User: What is the target?

Expert: It is a Rap1a immunity protein domain-containing protein from Aestuariivirga, possibly just one domain of it.

User: Here are the sequences.

Target: MIRTSRLLSAALFALAGLAPLPASAGTVTGQQLLSLCTANMWGKGHATEAAECMGYVIGVSDTFNCIESDHGFTWDSGRGVSQPAMVASVVQWLQNHPEALQFEAHRVVGAALQAAFPCK

Starting minibinder, 90 residues: DDDDDDDDDDEELEDLKEALEEEIDKLAESASPSEQPLLVALKTSLNFIDSPDAMYDFLVQMLEHEENENKKNILRKIFRAFIRKLRANQ

Computed backbone of the complex, before any changes:
């Protein structure tokens, strides 16, 4: 009977765990994007945050390529880069550039994808 | 053909993810600060993988684009853990 309880997380709160979804029509920051993308490292139940992370990264990635830049960034969108690899590149880039946590998240995605998957 | 509602058809993928999370956590205990961002990113991206084939593609892409030899060694260890677990599930 107790064998199935390994996935029953005691409600160990994050009493600050009412993380607000970005509600503004404005700009998601790099910090907000990083928080969305890494939310489920703390366990299951973060499907909404994961979907928002993926949707944001994919949505921005569709706006630029090797022909049409976005804020001077390009990336090789035709190479068949998987969505998990795109997200990994964004997360790693933000972790390596803590000064960018205050930047607009779409610029972060641009820089991350250009760094990871450059045009050649 | 998968009903999706029961989770039991995903058991192989969940076992693969658990094995890789365990390897990532182990590697993080001794990784340098410059290697920690990679480990965070890998653990994060496991949530977006929906099949063993997608996991293979992800790890190969990460290896193909990594130029730092120490980070490549981390990726190789994780890839080995993936293959080991995949074979054990057969």
């Amino acid at each position: 009977m107790i064998r199935t309880s390994r996935l029953l997380s005691a409600a160990l709160f994050a009493l600050a765990g009412l993380a607000p979804l970005p509600a503004s029509a404005g700009t998601v920051t790099g910090q907000q994007l990083l928080s969305l993308c890494t939310a489920n490292m703390w366990g299951k139940g973060h499907a909404t945050e994961a979907a928002e992370c993926m949707g944001y990264v994919i949505g921005v990635s569709d706006t630029f390529n090797c022909i049409e830049s976005d804020h001077g960034f390009t990336w090789d969108s035709g190479r068949g880069v998987s969505q998990p690899a795109m997200v990994a590149s964004v997360v790693q880039w933000l972790q390596n550039h803590p000064e960018a946590l205050q930047f607009e998240a779409h610029r972060v995605v641009g820089a991350a994808l250009q760094a990871a998957f450059p045009c050649k | 053909d998968d009903d999706d509602d029961d989770d039991d058809d995903d058991e192989e993928l969940e076992d693969l993810k658990e094995a890789l999370e365990e390897e990532i956590d182990k590697l993080a205990e001794s990784a340098s600060p410059s290697e920690q961002p990679l480990l965070v990113a890998l653990k994060t991206s496991l949530n977006f993988i929906d099949s063993p084939d997608a996991m293979y593609d992800f790890l190969v892409q990460m290896l193909e684009h990594e130029e730092n030899e120490n980070k490549k060694n981390i990726l190789r260890k994780i890839f080995r853990a993936f293959i080991r677990k995949l074979r054990a599930n057969q």

Where is the site?

Expert: It spans the target's helical residues Cys37, Thr38, Ala50 to Met54 and Pro84 to Asn96, plus loops around Met41, Ser82 and Phe117. The binder meets it mainly with helices 2 and 3. All structures and binding outcomes here are computed, not measured. Each step mutates the best binder so far, called the reference.

User: Binder Phe48 sits against target Ala50, Cys53, Met54, Pro84 and Val87, Phe58 against Pro84, Ala85 and Ala88, and Gln61 hydrogen-bonds to Gly80 and Ser82. Does a variant with p.Phe48Arg, p.Phe58Tyr and p.Gln61Tyr outperform the reference?

Expert: No, it is predicted to underperform badly, with no reliable placement on the target. Burying arginine's charge in a nonpolar pocket is one plausible cause.

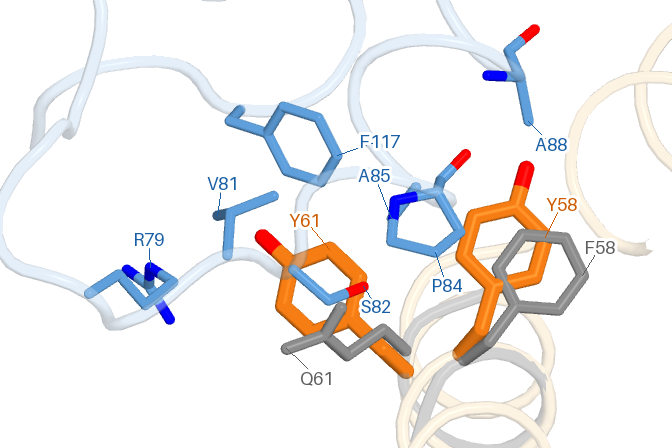
Mutations p.Gln61Tyr and p.Phe58Tyr, overlaid on the reference pose near target Ser82, Pro84 and Ala88, with old side chains gray, new ones orange and target residues blue. The close-ups each come from a single predicted structure, whose polar contacts are dashed; only those that persist from model to model count as bonds in the text.

User: Binder Ala41 touches target Ala88, Val91 and Gln92, Thr44 touches Cys37 and Thr38, and His65 meets Ala116 and Phe117. How does binding shift with p.Ala41Met, p.Thr44His and p.His65Tyr?

Expert: Predicted binding shifts sharply downward, and the pose is uncertain. Larger side chains at 41 and 44 may hold helix 2 off the target.

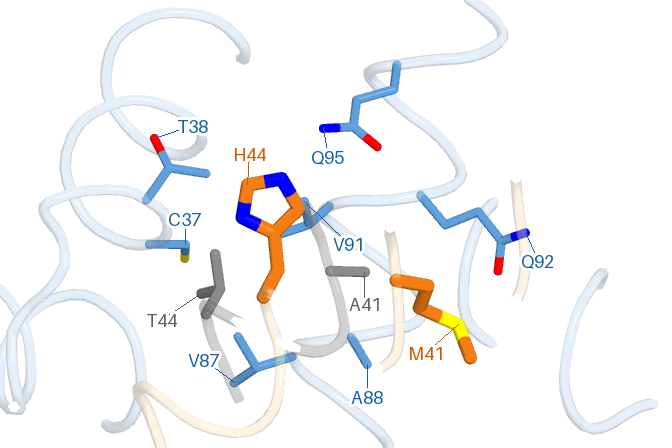
Mutations p.Thr44His and p.Ala41Met near target Cys37, Thr38, Ala88 and Val91.

User: Binder Pro37 rests on target Gln92, Gln95 and Asn96. Is p.Pro37Gly an upgrade, combined with p.Phe48Trp in the pocket and p.Gln61Tyr beside Ser82?

Expert: No, a large predicted downgrade, without a dependable pose. Glycine gives up proline's rigidity, and tryptophan may overfill the pocket.

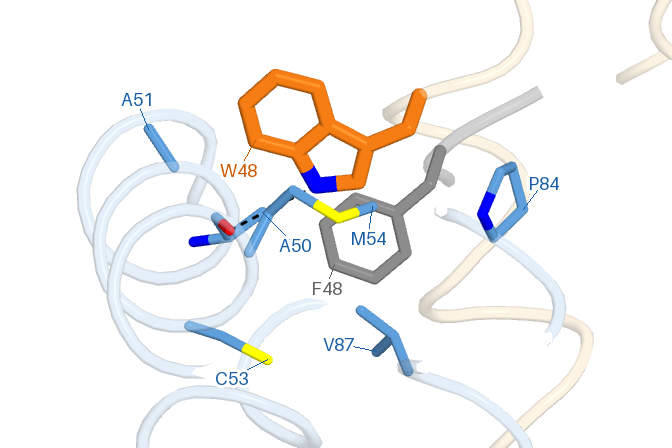
Mutation p.Phe48Trp among target Ala50, Cys53, Met54 and Val87.

User: Binder Lys71 only grazes target Gln92 and Asn96, which Pro37 also touches. Does p.Lys71Phe, with p.Pro37Glu and p.Ala41Ser against Ala88 and Val91, beat the reference?

Expert: No, it falls far short in the prediction and has no clear docking position. Polar replacements at 37 and 41 may spoil close packing.

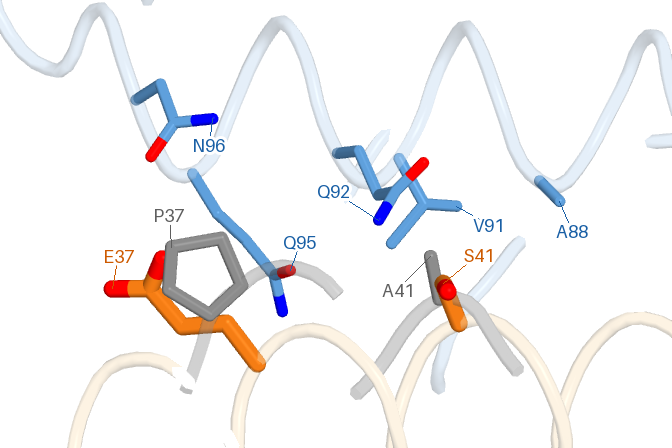
Mutations p.Ala41Ser and p.Pro37Glu near target Ala88, Val91, Gln92 and Asn96.

User: Binder Glu18 has no stable partner, Val40 touches target Met41 and Gln95, and Thr44 touches Cys37 and Thr38. What happens with p.Glu18Ala, p.Val40Ile and p.Thr44Ala?

Expert: Predicted binding shifts upward, making this the reference. Ile40 keeps valine's partners, Ala44 meets target Thr38 and Met41, and Ala18 stays out of contact. Isoleucine adds nonpolar surface and alanine favors helices, so either could contribute.

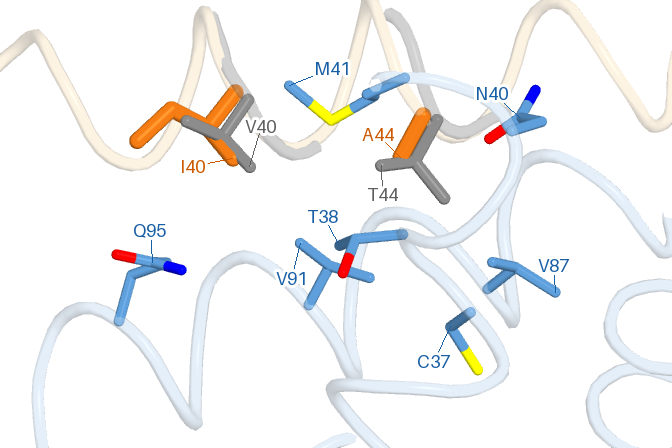
Mutations p.Thr44Ala and p.Val40Ile near target Thr38, Met41 and Gln95.

User: Binder His65 now hydrogen-bonds to target Arg79 and touches Phe117. Is p.His65Arg an upgrade, alongside p.Pro37Glu by Gln95 and p.Phe58Ile over Pro84?

Expert: No, a steep predicted downgrade, with no trustworthy pose. Arg65 might repel target Arg79, though losing the proline or the aromatic ring could matter as much.

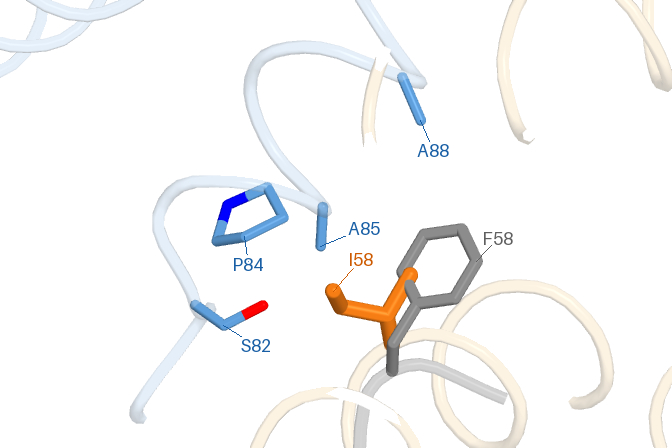
Mutation p.Phe58Ile near target Pro84, Ala85 and Ala88.

User: Binder Leu38 leans on target Gln92, while Phe48 and Phe58 flank Pro84. Do p.Leu38Ile, p.Phe48Ile and p.Phe58Met outperform the reference?

Expert: No, they are predicted to do far worse. Ile38 retains target Gln92, but Ile48 misses Cys53 and Met58 keeps only Pro84. These side chains probably cover the nonpolar surface less fully than rings.

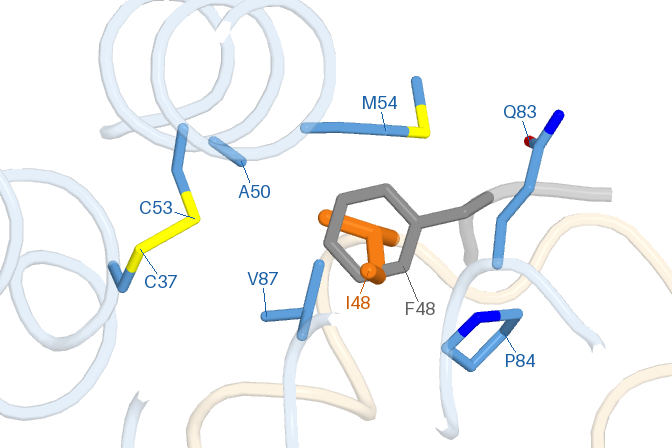
Mutation p.Phe48Ile among target Ala50, Cys53, Met54 and Val87.

User: At those same rings flanking target Pro84, how does binding shift with p.Phe48Tyr and p.Phe58Gln?

Expert: It drops steeply in the prediction. Tyr48 keeps the pocket contacts and hydrogen-bonds to target Cys37's backbone. However, Gln58 loses target Ala88, and binder Ser45 loses its hydrogen bonds to the Pro84 and Ala88 backbone. Polar glutamine on a nonpolar patch is the likelier cause.

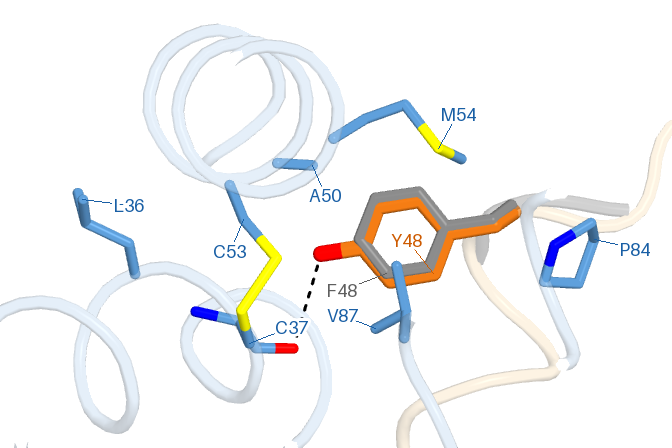
Mutation p.Phe48Tyr near target Cys37, Ala50, Met54 and Val87.

User: Are p.Phe48Met and p.Phe58Leu, at those two packing positions, an upgrade?

Expert: No, a predicted downgrade. Met48 loses target Pro84 and Leu58 loses Ala88. Both are hydrophobic, which suggests that shape matters too.

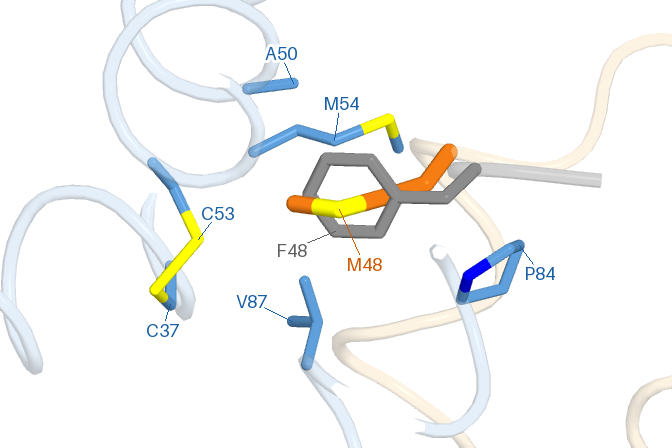
Mutation p.Phe48Met among target Cys53, Met54, Pro84 and Val87.

User: Binder Lys43 touches target Met41, Asn47 touches Asn40, and Phe48 fills the pocket. Do p.Lys43Arg, p.Asn47Pro and p.Phe48Tyr outperform the reference?

Expert: Yes, they are predicted to, and this becomes the reference. Arg43 hydrogen-bonds to target Met41's backbone and reaches Trp42, Pro47 rests on Asn40, and Tyr48 hydrogen-bonds to Ala50's backbone. The added bonds may help. Tyrosine's showing here also points toward Gln58 as the earlier problem.

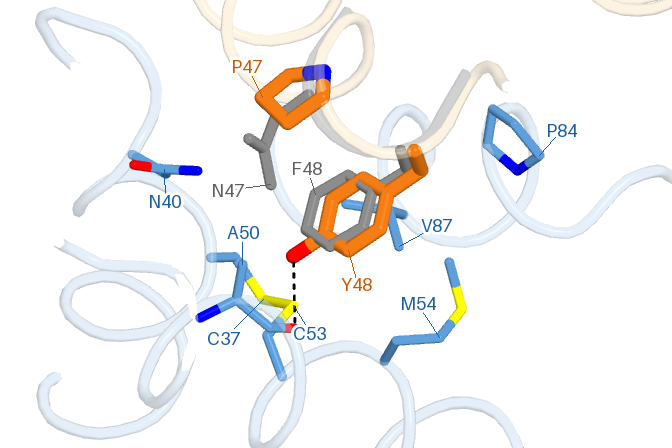
Mutations p.Phe48Tyr and p.Asn47Pro near target Asn40, Ala50 and Met54.

User: Binder Ile40 touches target Met41 and Gln95, and Ala44 now touches Thr38 and Val91. Which way do p.Ile40Thr and p.Ala44Met move binding?

Expert: Far downward, by the prediction. Thr40 loses target Met41, while Met44 lies against Thr38, Asn40 and Met41. Binder Arg43 loses its hold on that loop, perhaps displaced by the bulkier neighbor.

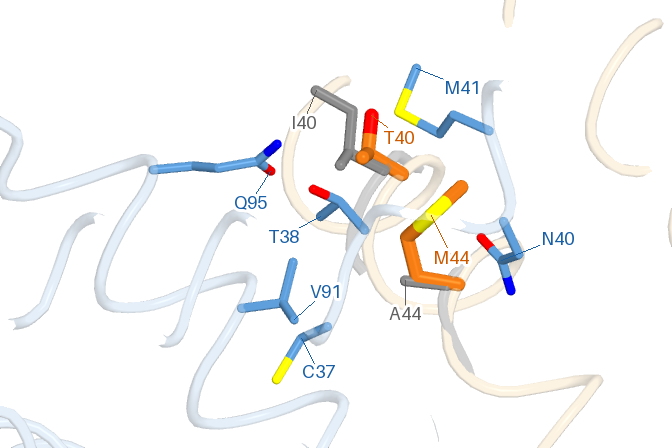
Mutations p.Ala44Met and p.Ile40Thr near target Thr38, Asn40, Met41 and Gln95.

User: Binder Ser45 hydrogen-bonds to the backbone of target Pro84 and Ala88, Pro47 touches Asn40, and Phe58 covers Pro84, Ala85 and Ala88. Are p.Ser45Val, p.Pro47Gln and p.Phe58Trp an upgrade?

Expert: No, a major predicted downgrade. Gln47 gains a hydrogen bond to target Asn40, but Trp58 loses Ala88, and Val45 packs without serine's bonds. The missing hydroxyl plausibly matters.

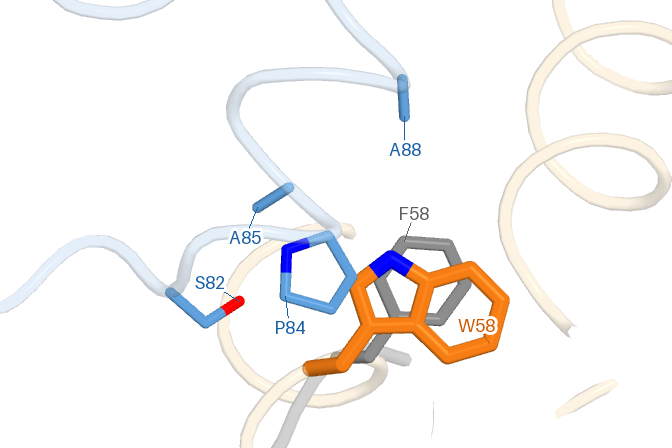
Mutation p.Phe58Trp near target Pro84, Ala85 and Ala88.

User: Binder Leu38 touches target Gln92, Ile40 touches Met41 and Gln95, and His65 bonds to Arg79. Do p.Leu38Phe, p.Ile40Ala and p.His65Lys beat the reference?

Expert: No, they are predicted to trail it widely. Phe38 keeps target Gln92, Ala40 hardly reaches its partners, and Lys65 retains only Phe117. Lost packing and a positive charge near Arg79 are both suspects.

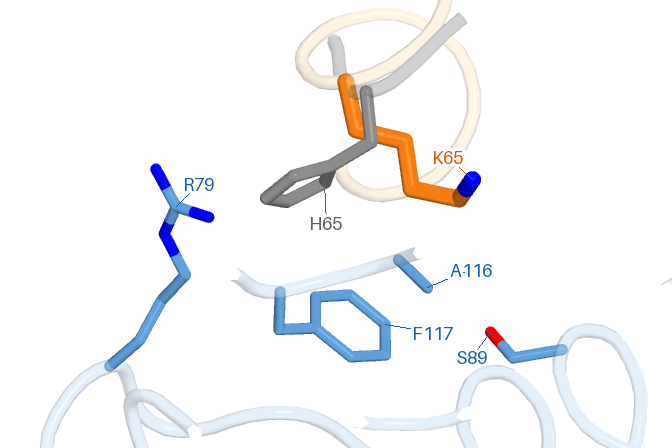
Mutation p.His65Lys near target Arg79, Ala116 and Phe117.

User: Binder Gln61 hydrogen-bonds to target Gly80 and Ser82, and His65 to Arg79. How does binding shift with p.Gln61Asp and p.His65Ala?

Expert: It shifts upward in the prediction, giving a new reference. Asp61 bonds to target Ser82's backbone and side chain and touches Val81 and Ala85. Ala65 fits against Ala116 and Phe117. The Gly80 and Arg79 bonds disappear, so shorter side chains may simply seat helix 3 better.

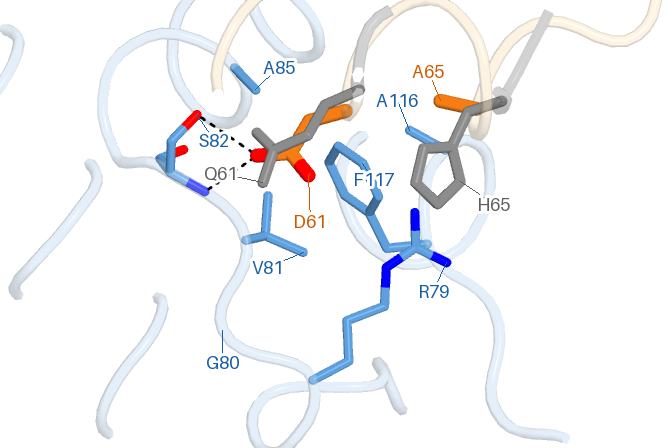
Mutations p.Gln61Asp and p.His65Ala near target Arg79, Ser82, Ala116 and Phe117.

User: Binder Leu38 touches target Gln92, Tyr48 bonds to Ala50, and Asp61 to Ser82. Are p.Leu38Tyr, p.Tyr48Phe and p.Asp61Ser an upgrade?

Expert: No, a predicted downgrade. Tyr38 keeps target Gln92, Phe48 fills the pocket without the hydrogen bond, and Ser61 keeps only the bond to Ser82's backbone. Reduced polar anchoring may contribute.

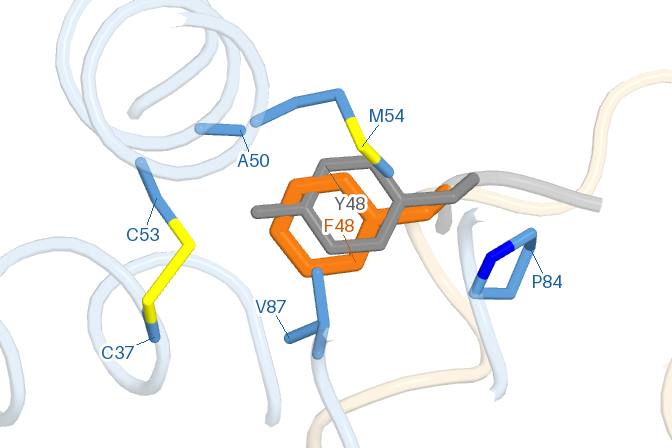
Mutation p.Tyr48Phe among target Ala50, Cys53, Met54 and Val87.

User: Binder Leu38 and Ala41 share target Gln92, and Ala65 touches Ala116 and Phe117. Do p.Leu38Gly, p.Ala41Leu and p.Ala65Ile outperform the reference?

Expert: No, they are predicted to underperform heavily. Ile65 keeps its partners, but Gly38 and Leu41 both lose target Gln92. Neighboring helix 2 contacts also vanish, suggesting that leucine wedges the helix away or glycine loosens it.

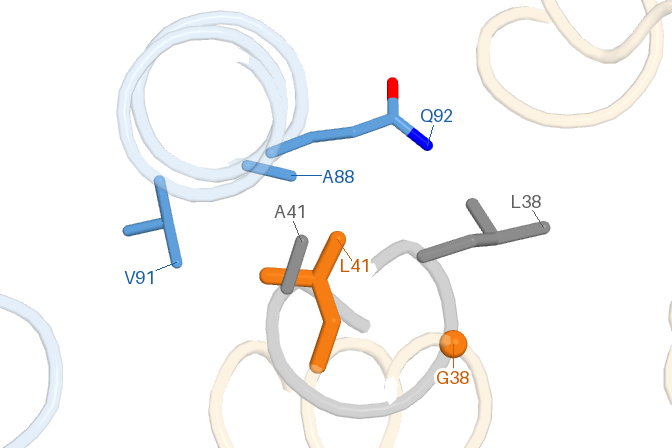
Mutations p.Ala41Leu and p.Leu38Gly near target Ala88, Val91 and Gln92.

User: Binder Pro37 and Ala41 line the target helix from Ala88 to Asn96. What do p.Pro37Leu and p.Ala41His do to binding?

Expert: Predicted binding falls sharply, and no convincing pose emerges. Histidine is probably too large here, although losing the proline could also be responsible.

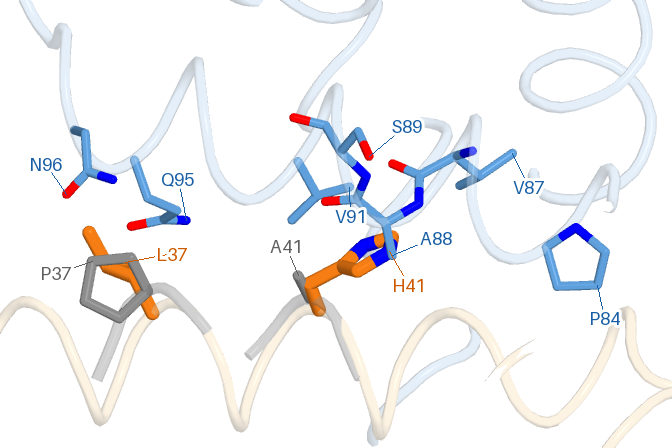
Mutations p.Ala41His and p.Pro37Leu, overlaid on the reference pose near target Ala88, Val91 and Gln95.

User: Binder Arg43 holds target Met41 and Trp42, Ile49 touches Pro84, and Asp61 bonds to Ser82. Are p.Arg43Thr, p.Ile49Leu and p.Asp61Ser an upgrade?

Expert: More of a predicted sidegrade, so the reference stays. Thr43 only packs against target Met41, Leu49 keeps Pro84, and Ser61 bonds to Ser82's backbone. A new backbone hydrogen bond from binder Ala44 to target Asn40 may offset the losses. This also hints that Ser61's earlier setback came from its companion mutations.

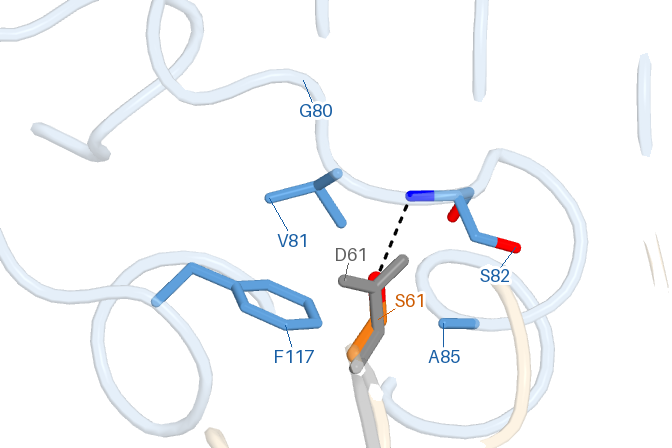
Mutation p.Asp61Ser near target Val81, Ser82 and Ala85.

User: Binder Ser45 bonds to target Pro84 and Ala88, Tyr48 occupies the pocket, and Glu64 just brushes Arg79. Do p.Ser45Arg, p.Tyr48Trp and p.Glu64Ala outperform the reference?

Expert: No, they are predicted to do far worse, with the placement unresolved. Arginine and tryptophan probably crowd these close-fitting positions.

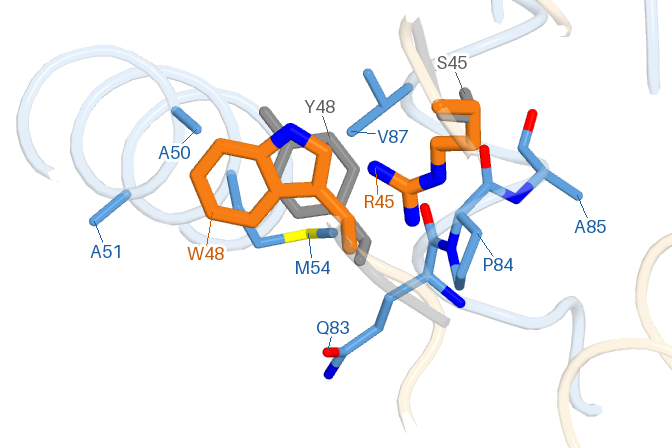
Mutations p.Tyr48Trp and p.Ser45Arg, overlaid on the reference pose near target Ala50, Met54 and Pro84.

User: Which design is best overall?

Expert: The one carrying p.Glu18Ala, p.Val40Ile, p.Lys43Arg, p.Thr44Ala, p.Asn47Pro, p.Phe48Tyr, p.Gln61Asp and p.His65Ala. It is predicted to bind far better than the start, with a confidently modelled interface.

Its sequence: DDDDDDDDDDEELEDLKAALEEEIDKLAESASPSEQPLLIALRASLPYIDSPDAMYDFLVDMLEAEENENKKNILRKIFRAFIRKLRANQ

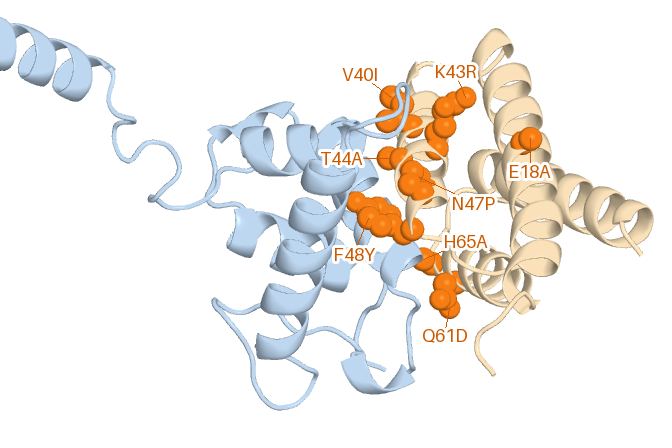
The final complex, with the target pale blue, the binder pale orange and side chains that differ from the start as orange spheres.

User: What does this target want from a binder?

Expert: Mutations always came in groups, so individual preferences are inferences. The predictions favor two aromatic anchors on the binder: Tyr48 in the pocket by target Ala50, Met54 and Val87, and Phe58 over Pro84, Ala85 and Ala88. Between them, Ser45 offers a small hydroxyl to the target backbone.

Along helix 2, they favor Pro37, hydrophobic Leu38 and Ile40, and small Ala41 and Ala44. Arg43 and Pro47 suit the target's Asn40 to Trp42 loop, though the arginine appears replaceable. On helix 3, they favor a short polar residue at 61 for target Ser82 and alanine at 65 against Phe117.

They argue against bulk at binder positions 41, 44 and 45, tryptophan or nonaromatic residues at either anchor, shrinking Ile40, and positive charge at 65 beside target Arg79.